Side-chain requirements of a minibinder against a putative pterin-4-alpha-carbinolamine dehydratase

An exposed β-strand edge beside a helix poses two chemical problems at once: its backbone needs hydrogen-bond partners, and the neighbouring nonpolar side chains must be covered without stranding the charges around them. A 70-residue minibinder was modelled against such a site on a putative pterin-4-alpha-carbinolamine dehydratase. All structures were predicted, and each effect came from comparing computed interfaces rather than from measurement.

Target sequence: MGLESKRCTPCEKGSPPLDEDGENNLLKQVPWEIDRNGTHKIRKQFTLGDFKEAMGFVNRVAELAEQEKHHPDIHISYRNVTIELSTHAVGGLSENDFILASKLDNMVKETGEPA

Starting binder: MAKVTEADEEYQEVFMQAIREMKRRHPGARMPAVKEPDGKLDVYLEAELQAEFLRISMKYLEEYEAAAAQ

Computed backbone of the complex, before any changes:
Amino acid sequence: MGLESKRCTPCEKGSPPLDEDGENNLLKQVPWEIDRNGTHKIRKQFTLGDFKEAMGFVNRVAELAEQEKHHPDIHISYRNVTIELSTHAVGGLSENDFILASKLDNMVKETGEPA
Amino acid sequence: MAKVTEADEEYQEVFMQAIREMKRRHPGARMPAVKEPDGKLDVYLEAELQAEFLRISMKYLEEYEAAAAQ
């Protein structure tokens, strides 16, 4: 079963984050950038064709985050949108971060409508 | 450097209307938003208010699109 078909599930506060072997195994499937300085997080920048498309992408990301009850940080710089994921309840990365990232990657592929 | 087009500036303003509304509704919320000297909008959206922001931004976008179509 691929990550994109899973559902995010609540993490109990204080549960341990993934260790580096767990992170590395999931990165093979979802090869986002990983940042291990401080709280571990994964990150990907999406560049849209114009700002209207960037707004649309941000709205779709927010809808998915609500459906999964797991929310990224979103940084918008004109038509560049950077999505950053971590799991606050565990103080690092959880499988939910990679599930959401996989769903975001698939969302872009399925909605890549030509201009 | 690369310029923001007139159309993009209009859409950035729609987005800023939504940001101002959110800051009005939530005065203590951290929603950093700034327009850089080159005209590019820079915004950071934390998780807590994204759903409400989405609904407001879609409302303003819809109103803008309806007005532009006339």

The binder's second strand paired with the backbone of target I74, I76 and Y78. Its first helix lay over target F51 and M55, and its second ran past target N59, A62 and H71. Each mutant was compared with its parent sequence, the best design up to that point.

1. D42Q/V43G/A47P changed binder residues that touched target H75, I76 and H71, respectively. Predicted affinity fell sharply, and no reliable binding mode emerged. Glycine may have loosened the pairing strand, although its effect was not isolated.

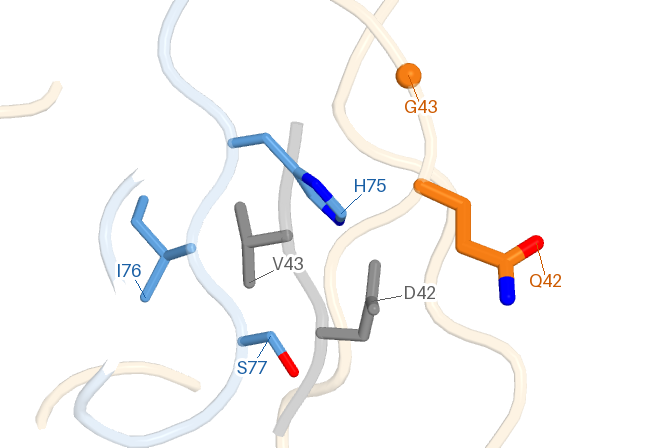
V43G and D42Q overlaid on the parent's pose, with old side chains in gray, new ones in orange and target H75, I76 and S77 in blue. The close-ups each come from a single predicted structure, whose polar contacts are dashed; the text follows the consensus of the predictions, so the two can differ.

2. In V14S/L41H/A47S, the valine had grazed target M55, the leucine had paired with the backbone of target Y78, and the alanine had rested on target H71. The mutant was a far poorer predicted binder and could not be placed with confidence. The added polarity possibly weakened nonpolar packing.

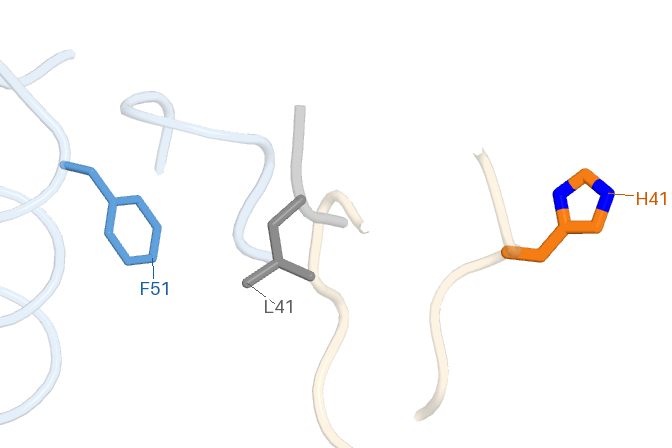
L41H overlaid on the parent's pose, beside target F51.

3. F15V/Q50L replaced a ring lying against target F51, M55 and I76 and an amide hydrogen-bonded to the backbone of target P72. The pair was predicted to destabilize the complex greatly, leaving its geometry uncertain. Valine was probably too small to span the same hydrophobic patch.

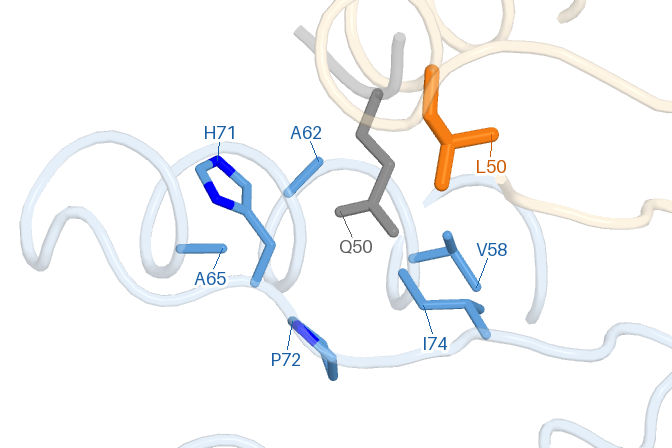
Q50L among target V58, A62, H71, P72 and I74.

4. D8L/L41Q/V43Y/M58Y altered an aspartate hydrogen-bonded to target F51 and Y78, strand residues paired with target Y78 and I76, and a methionine near target N59. Predicted affinity dropped steeply, with no dependable arrangement. Lost aspartate hydrogen bonds and crowding at position 43 were both plausible causes.

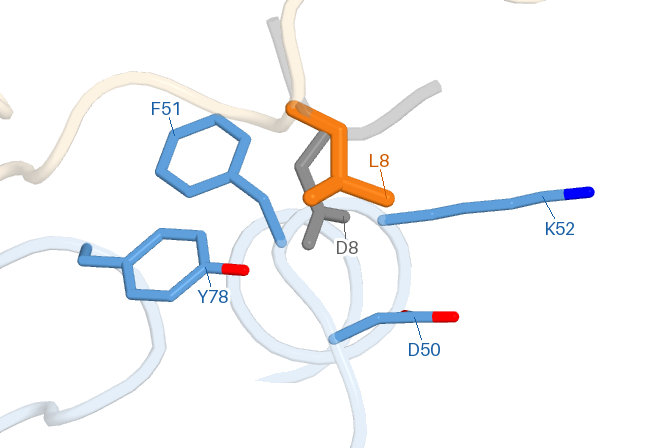
D8L overlaid on the parent's pose, near target D50, F51, K52 and Y78.

5. D42Q/V43S changed the strand residues facing target H75 and I76. This was a much poorer predicted binder, and its placement was unresolved. Serine may have suited the nonpolar isoleucine badly, or the aspartate's hydrogen bond may have been missed.

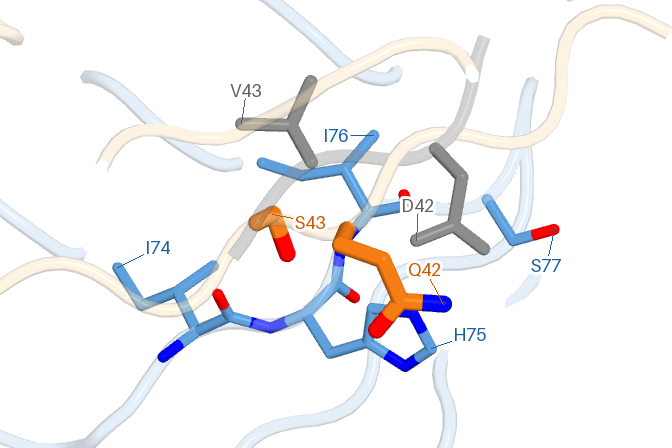
V43S and D42Q overlaid on the parent's pose, along target I74 to S77.

6. L45I/A47R/L61D replaced residues that touched target I76, H71 and, marginally, M55. Predicted affinity fell. Binder I45 kept the backbone bond to target I74 but lost the packing against I76, while the other two positions kept their contacts. That lost packing, or a carboxylate near methionine, could explain the decline.

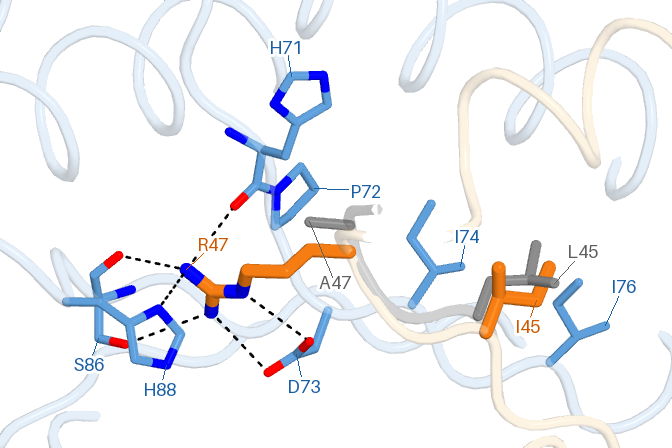
A47R and L45I with target H71, P72, D73, I74 and I76.

7. F15Y/L41A/D42I/L45V altered the ring over target F51 and M55, together with strand residues meeting target Y78, H75 and I74. The mutations were predicted to destabilize the complex severely, and no trustworthy model resulted. A buried hydroxyl and shortened strand side chains may each have contributed.

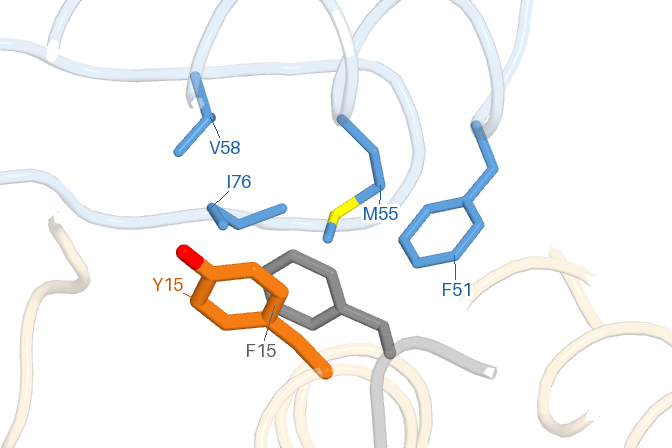
F15Y with target F51, M55, V58 and I76.

8. Q12Y/V43A exchanged residues that lay against target F51 and I76. Predicted affinity fell a long way. Without a credible structure, the loss could not be traced to either mutation.

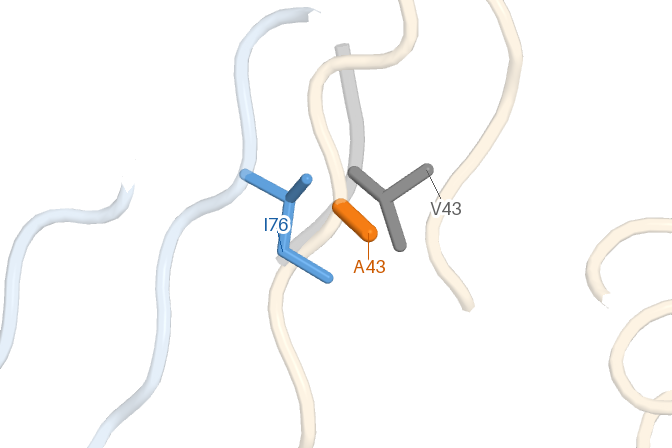
V43A beside target I76.

9. A29G/A47P changed a loop alanine with no lasting target contact and the alanine against target H71. The mutant was a better predicted binder and became the parent sequence. Binder P47 brushed target H71, P72 and D73, and binder D8 gained contact with target D50 and a salt bridge to target R79. Proline may have steadied the start of the second helix, a benefit that other mutations could have masked in mutant 1.

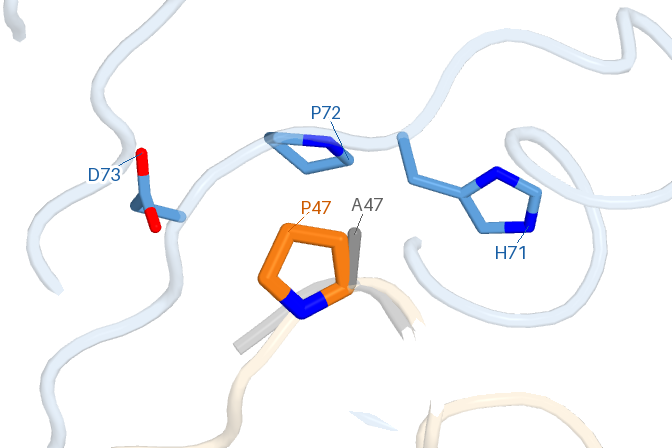
A47P with target H71, P72 and D73.

10. E6Q/E9K/I19M affected first-helix residues, none in steady contact with the target. Predicted affinity fell markedly. The replacements made no steady contacts either, but binder D8 lost its interactions with target D50 and R79. The effect was presumably indirect, through charge or helix packing.

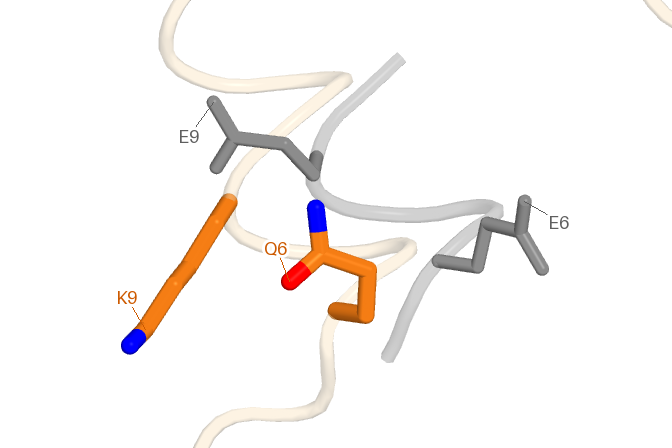
E6Q and E9K, with no target residue near enough to be drawn.

11. Q12W/L41M/L54D replaced residues that met target F51, the backbone of target Y78, and target N59 and E63. The result was a far poorer predicted binder with no well-defined orientation. Repulsion between the new aspartate and target E63 was one possible cause.

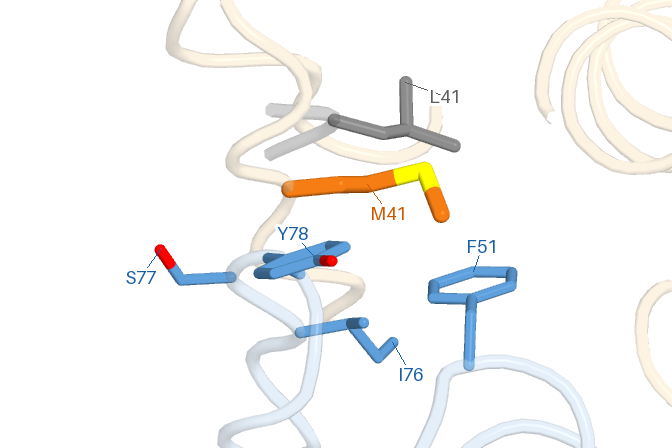
L41M overlaid on the parent's pose, near target F51, I76, S77 and Y78.

12. A2P/K3E/Q50L/M58K changed a noncontacting alanine, a lysine grazing target Y78, the glutamine bonded to target P72, and a methionine grazing target N59. The set was predicted to stabilize the complex and was carried forward. Binder P2 lay against target R79, and binder E3 formed a backbone hydrogen bond with target Y78. Binder L50 gave up the hydrogen bond and nestled against target H71, P72 and I74, while binder D42 gained a bond to target S77. Leucine plausibly suited this largely nonpolar recess, which would implicate F15V in mutant 3.

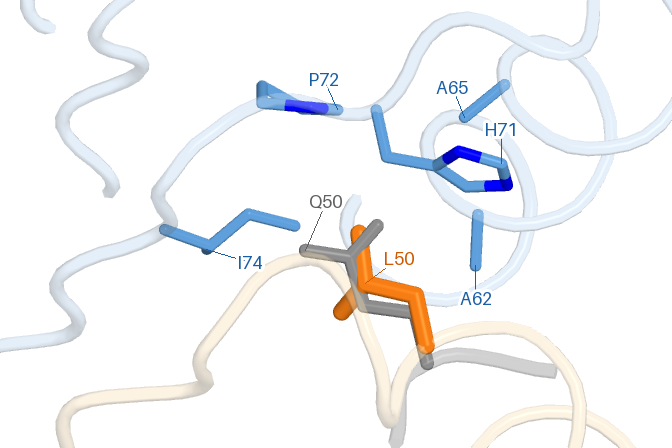
Q50L among target A62, A65, H71, P72 and I74.

13. V14T/V43A/E46P altered valines against target M55 and I76 and a loop glutamate without steady contacts. Predicted affinity was essentially unchanged, so the parent sequence was retained. The threonine and alanine preserved the valines' contacts, and the proline skimmed target P72. New packing around target F51 may have been offset by loss of the salt bridge between binder E65 and target K52.

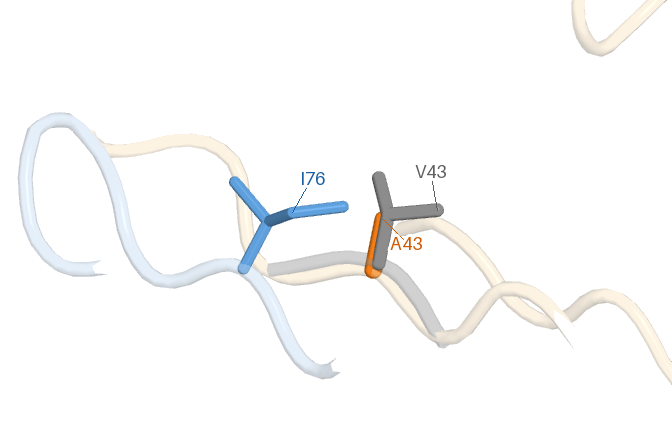
V43A next to target I76.

14. E6Q/V43A/E46P combined the same changes to the valine on target I76 and the loop glutamate with one at a noncontacting helix position. Predicted affinity rose, and this mutant became the parent sequence. Binder A43 still engaged target I76, binder L41 gained packing against target F51, and the salt bridge to target K52 survived. The advantage over mutant 13 could have come from keeping V14 or from adding E6Q. The losses in mutants 8 and 10 now seemed to reflect the mutations accompanying V43A and E6Q, or their different parents.

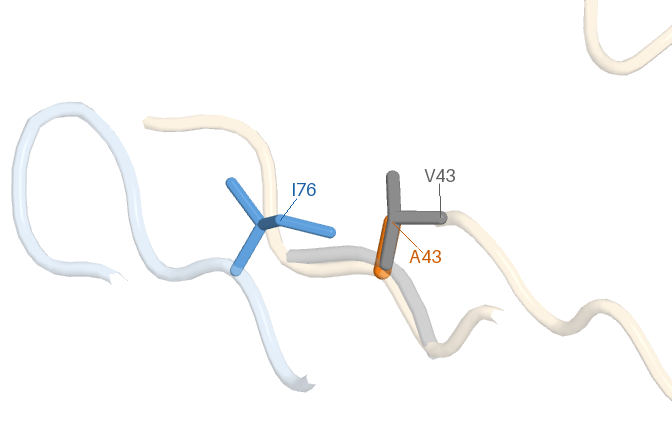
V43A shown with target I76.

15. D42H/L45A/P47I/E65M replaced residues that engaged target S77, I76, the H71 to D73 stretch, and K52. These mutations were predicted to destabilize the complex strongly. The hydrogen bond to target S77, the leucine's packing on target I76 and the salt bridge all disappeared. Backbone pairing at position 45 persisted, suggesting that it could not compensate for the side-chain losses.

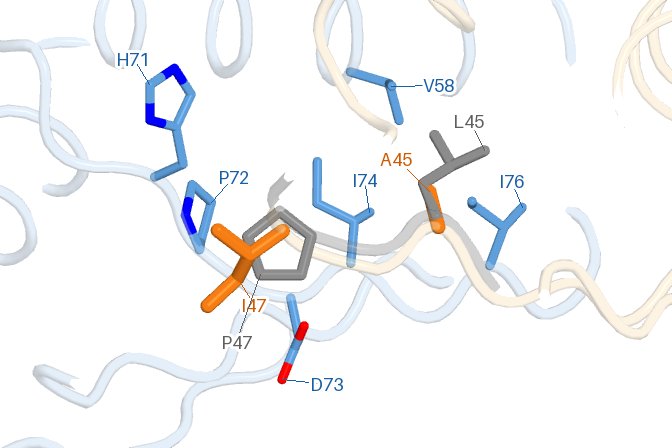
P47I and L45A with target H71, P72, D73, I74 and I76.

16. A43F/P46E/L50Q/K58M enlarged the alanine on target I76 and restored starting residues at positions near target P72, I74 and N59. The mutant was a much poorer predicted binder. Binder F43 reached target M55 and I76, but binder F15 and L45 lost their packing on that isoleucine, and binder Q50 lacked the leucine's contact with target A62. The ring may have displaced its neighbours, although the reversions could also have contributed.

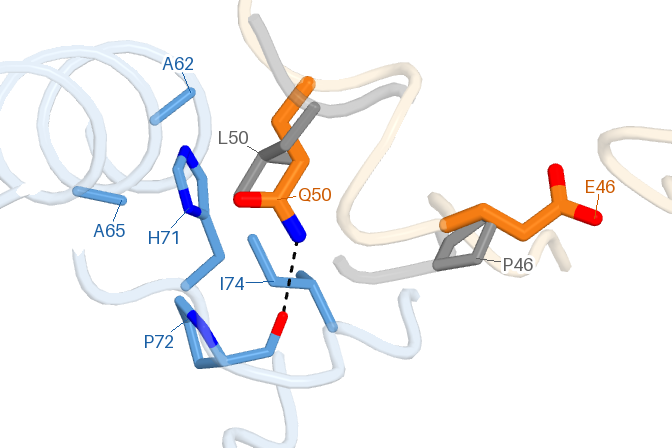
L50Q and P46E with target A62, A65, H71, P72 and I74.

17. Q12V/A43W/S57F changed residues touching target F51 and I76 and a serine hydrogen-bonded to target N59. Predicted affinity fell drastically, and the complex could not be modelled reliably. Tryptophan probably overfilled the available space, and phenylalanine could not supply the serine's hydrogen bond.

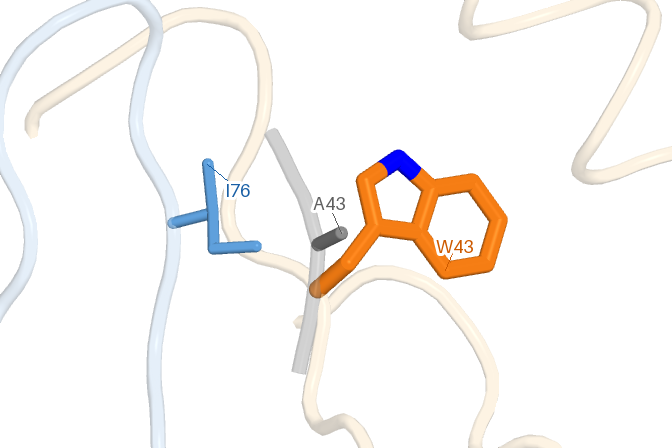
A43W beside target I76.

18. D8M/K40E/D42Y/P47Y replaced the aspartate bonded to target F51 and Y78, a lysine on target Y78, the aspartate bonded to target S77, and the proline against target H71 to D73. The set was predicted to destabilize the complex substantially. Binder E40, Y42 and Y47 formed hydrogen bonds to target S77, H75 and D73, but binder M8 only grazed target Y78. Target D73 also lost its bond to binder Y44 and lay close to binder E48. These losses and the like-charge approach apparently outweighed the new bonds.

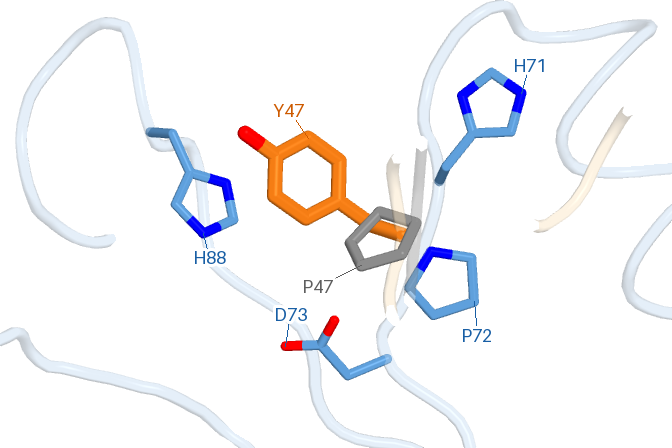
P47Y with target H71, P72, D73 and H88.

The best design overall was mutant 14, which carried A2P/K3E/E6Q/A29G/V43A/E46P/A47P/Q50L/M58K. It was a far better predicted binder than the starting design, and its interface was modelled with confidence.

Final binder: MPEVTQADEEYQEVFMQAIREMKRRHPGGRMPAVKEPDGKLDAYLPPELLAEFLRISKKYLEEYEAAAAQ

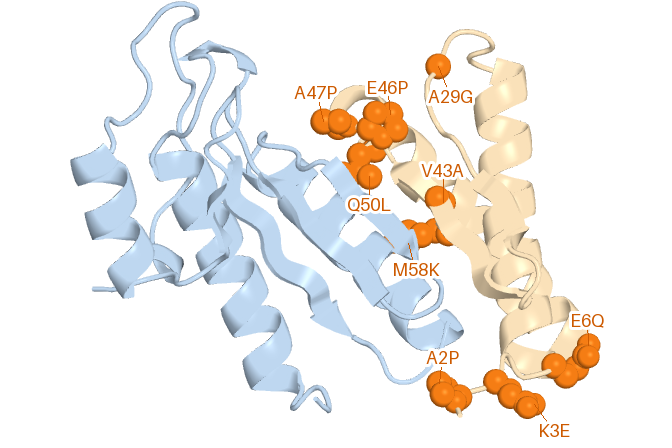
The final complex, with the target in pale blue, the binder in pale orange and side chains that differ from the start as orange spheres.

Because mutations were always made in groups, the preferences at single positions remained inferences. The predictions favored a binder strand that paired through positions 41, 43 and 45 with target Y78, I76 and I74, with leucines flanking a compact nonpolar residue, alanine or valine. They also favored phenylalanine at 15 over target F51, M55 and I76, prolines at 46 and 47 beside the target's H71 and P72 loop, and leucines at 50 and 54 against the target helix. Around this core, the preferred design kept polar partners: binder D8 for the target F51 backbone and Y78, binder D42 for target S77, binder Y44 for target D73, binder S57 for target N59, and binder E65 for target K52.

The predictions disfavored combinations that placed glycine, serine or an aromatic ring at binder position 43, replaced binder D8, F15, D42 or L45, or put aspartate at 54 or 61. Additional contacts did not by themselves raise predicted affinity when established packing and hydrogen bonds were lost in exchange.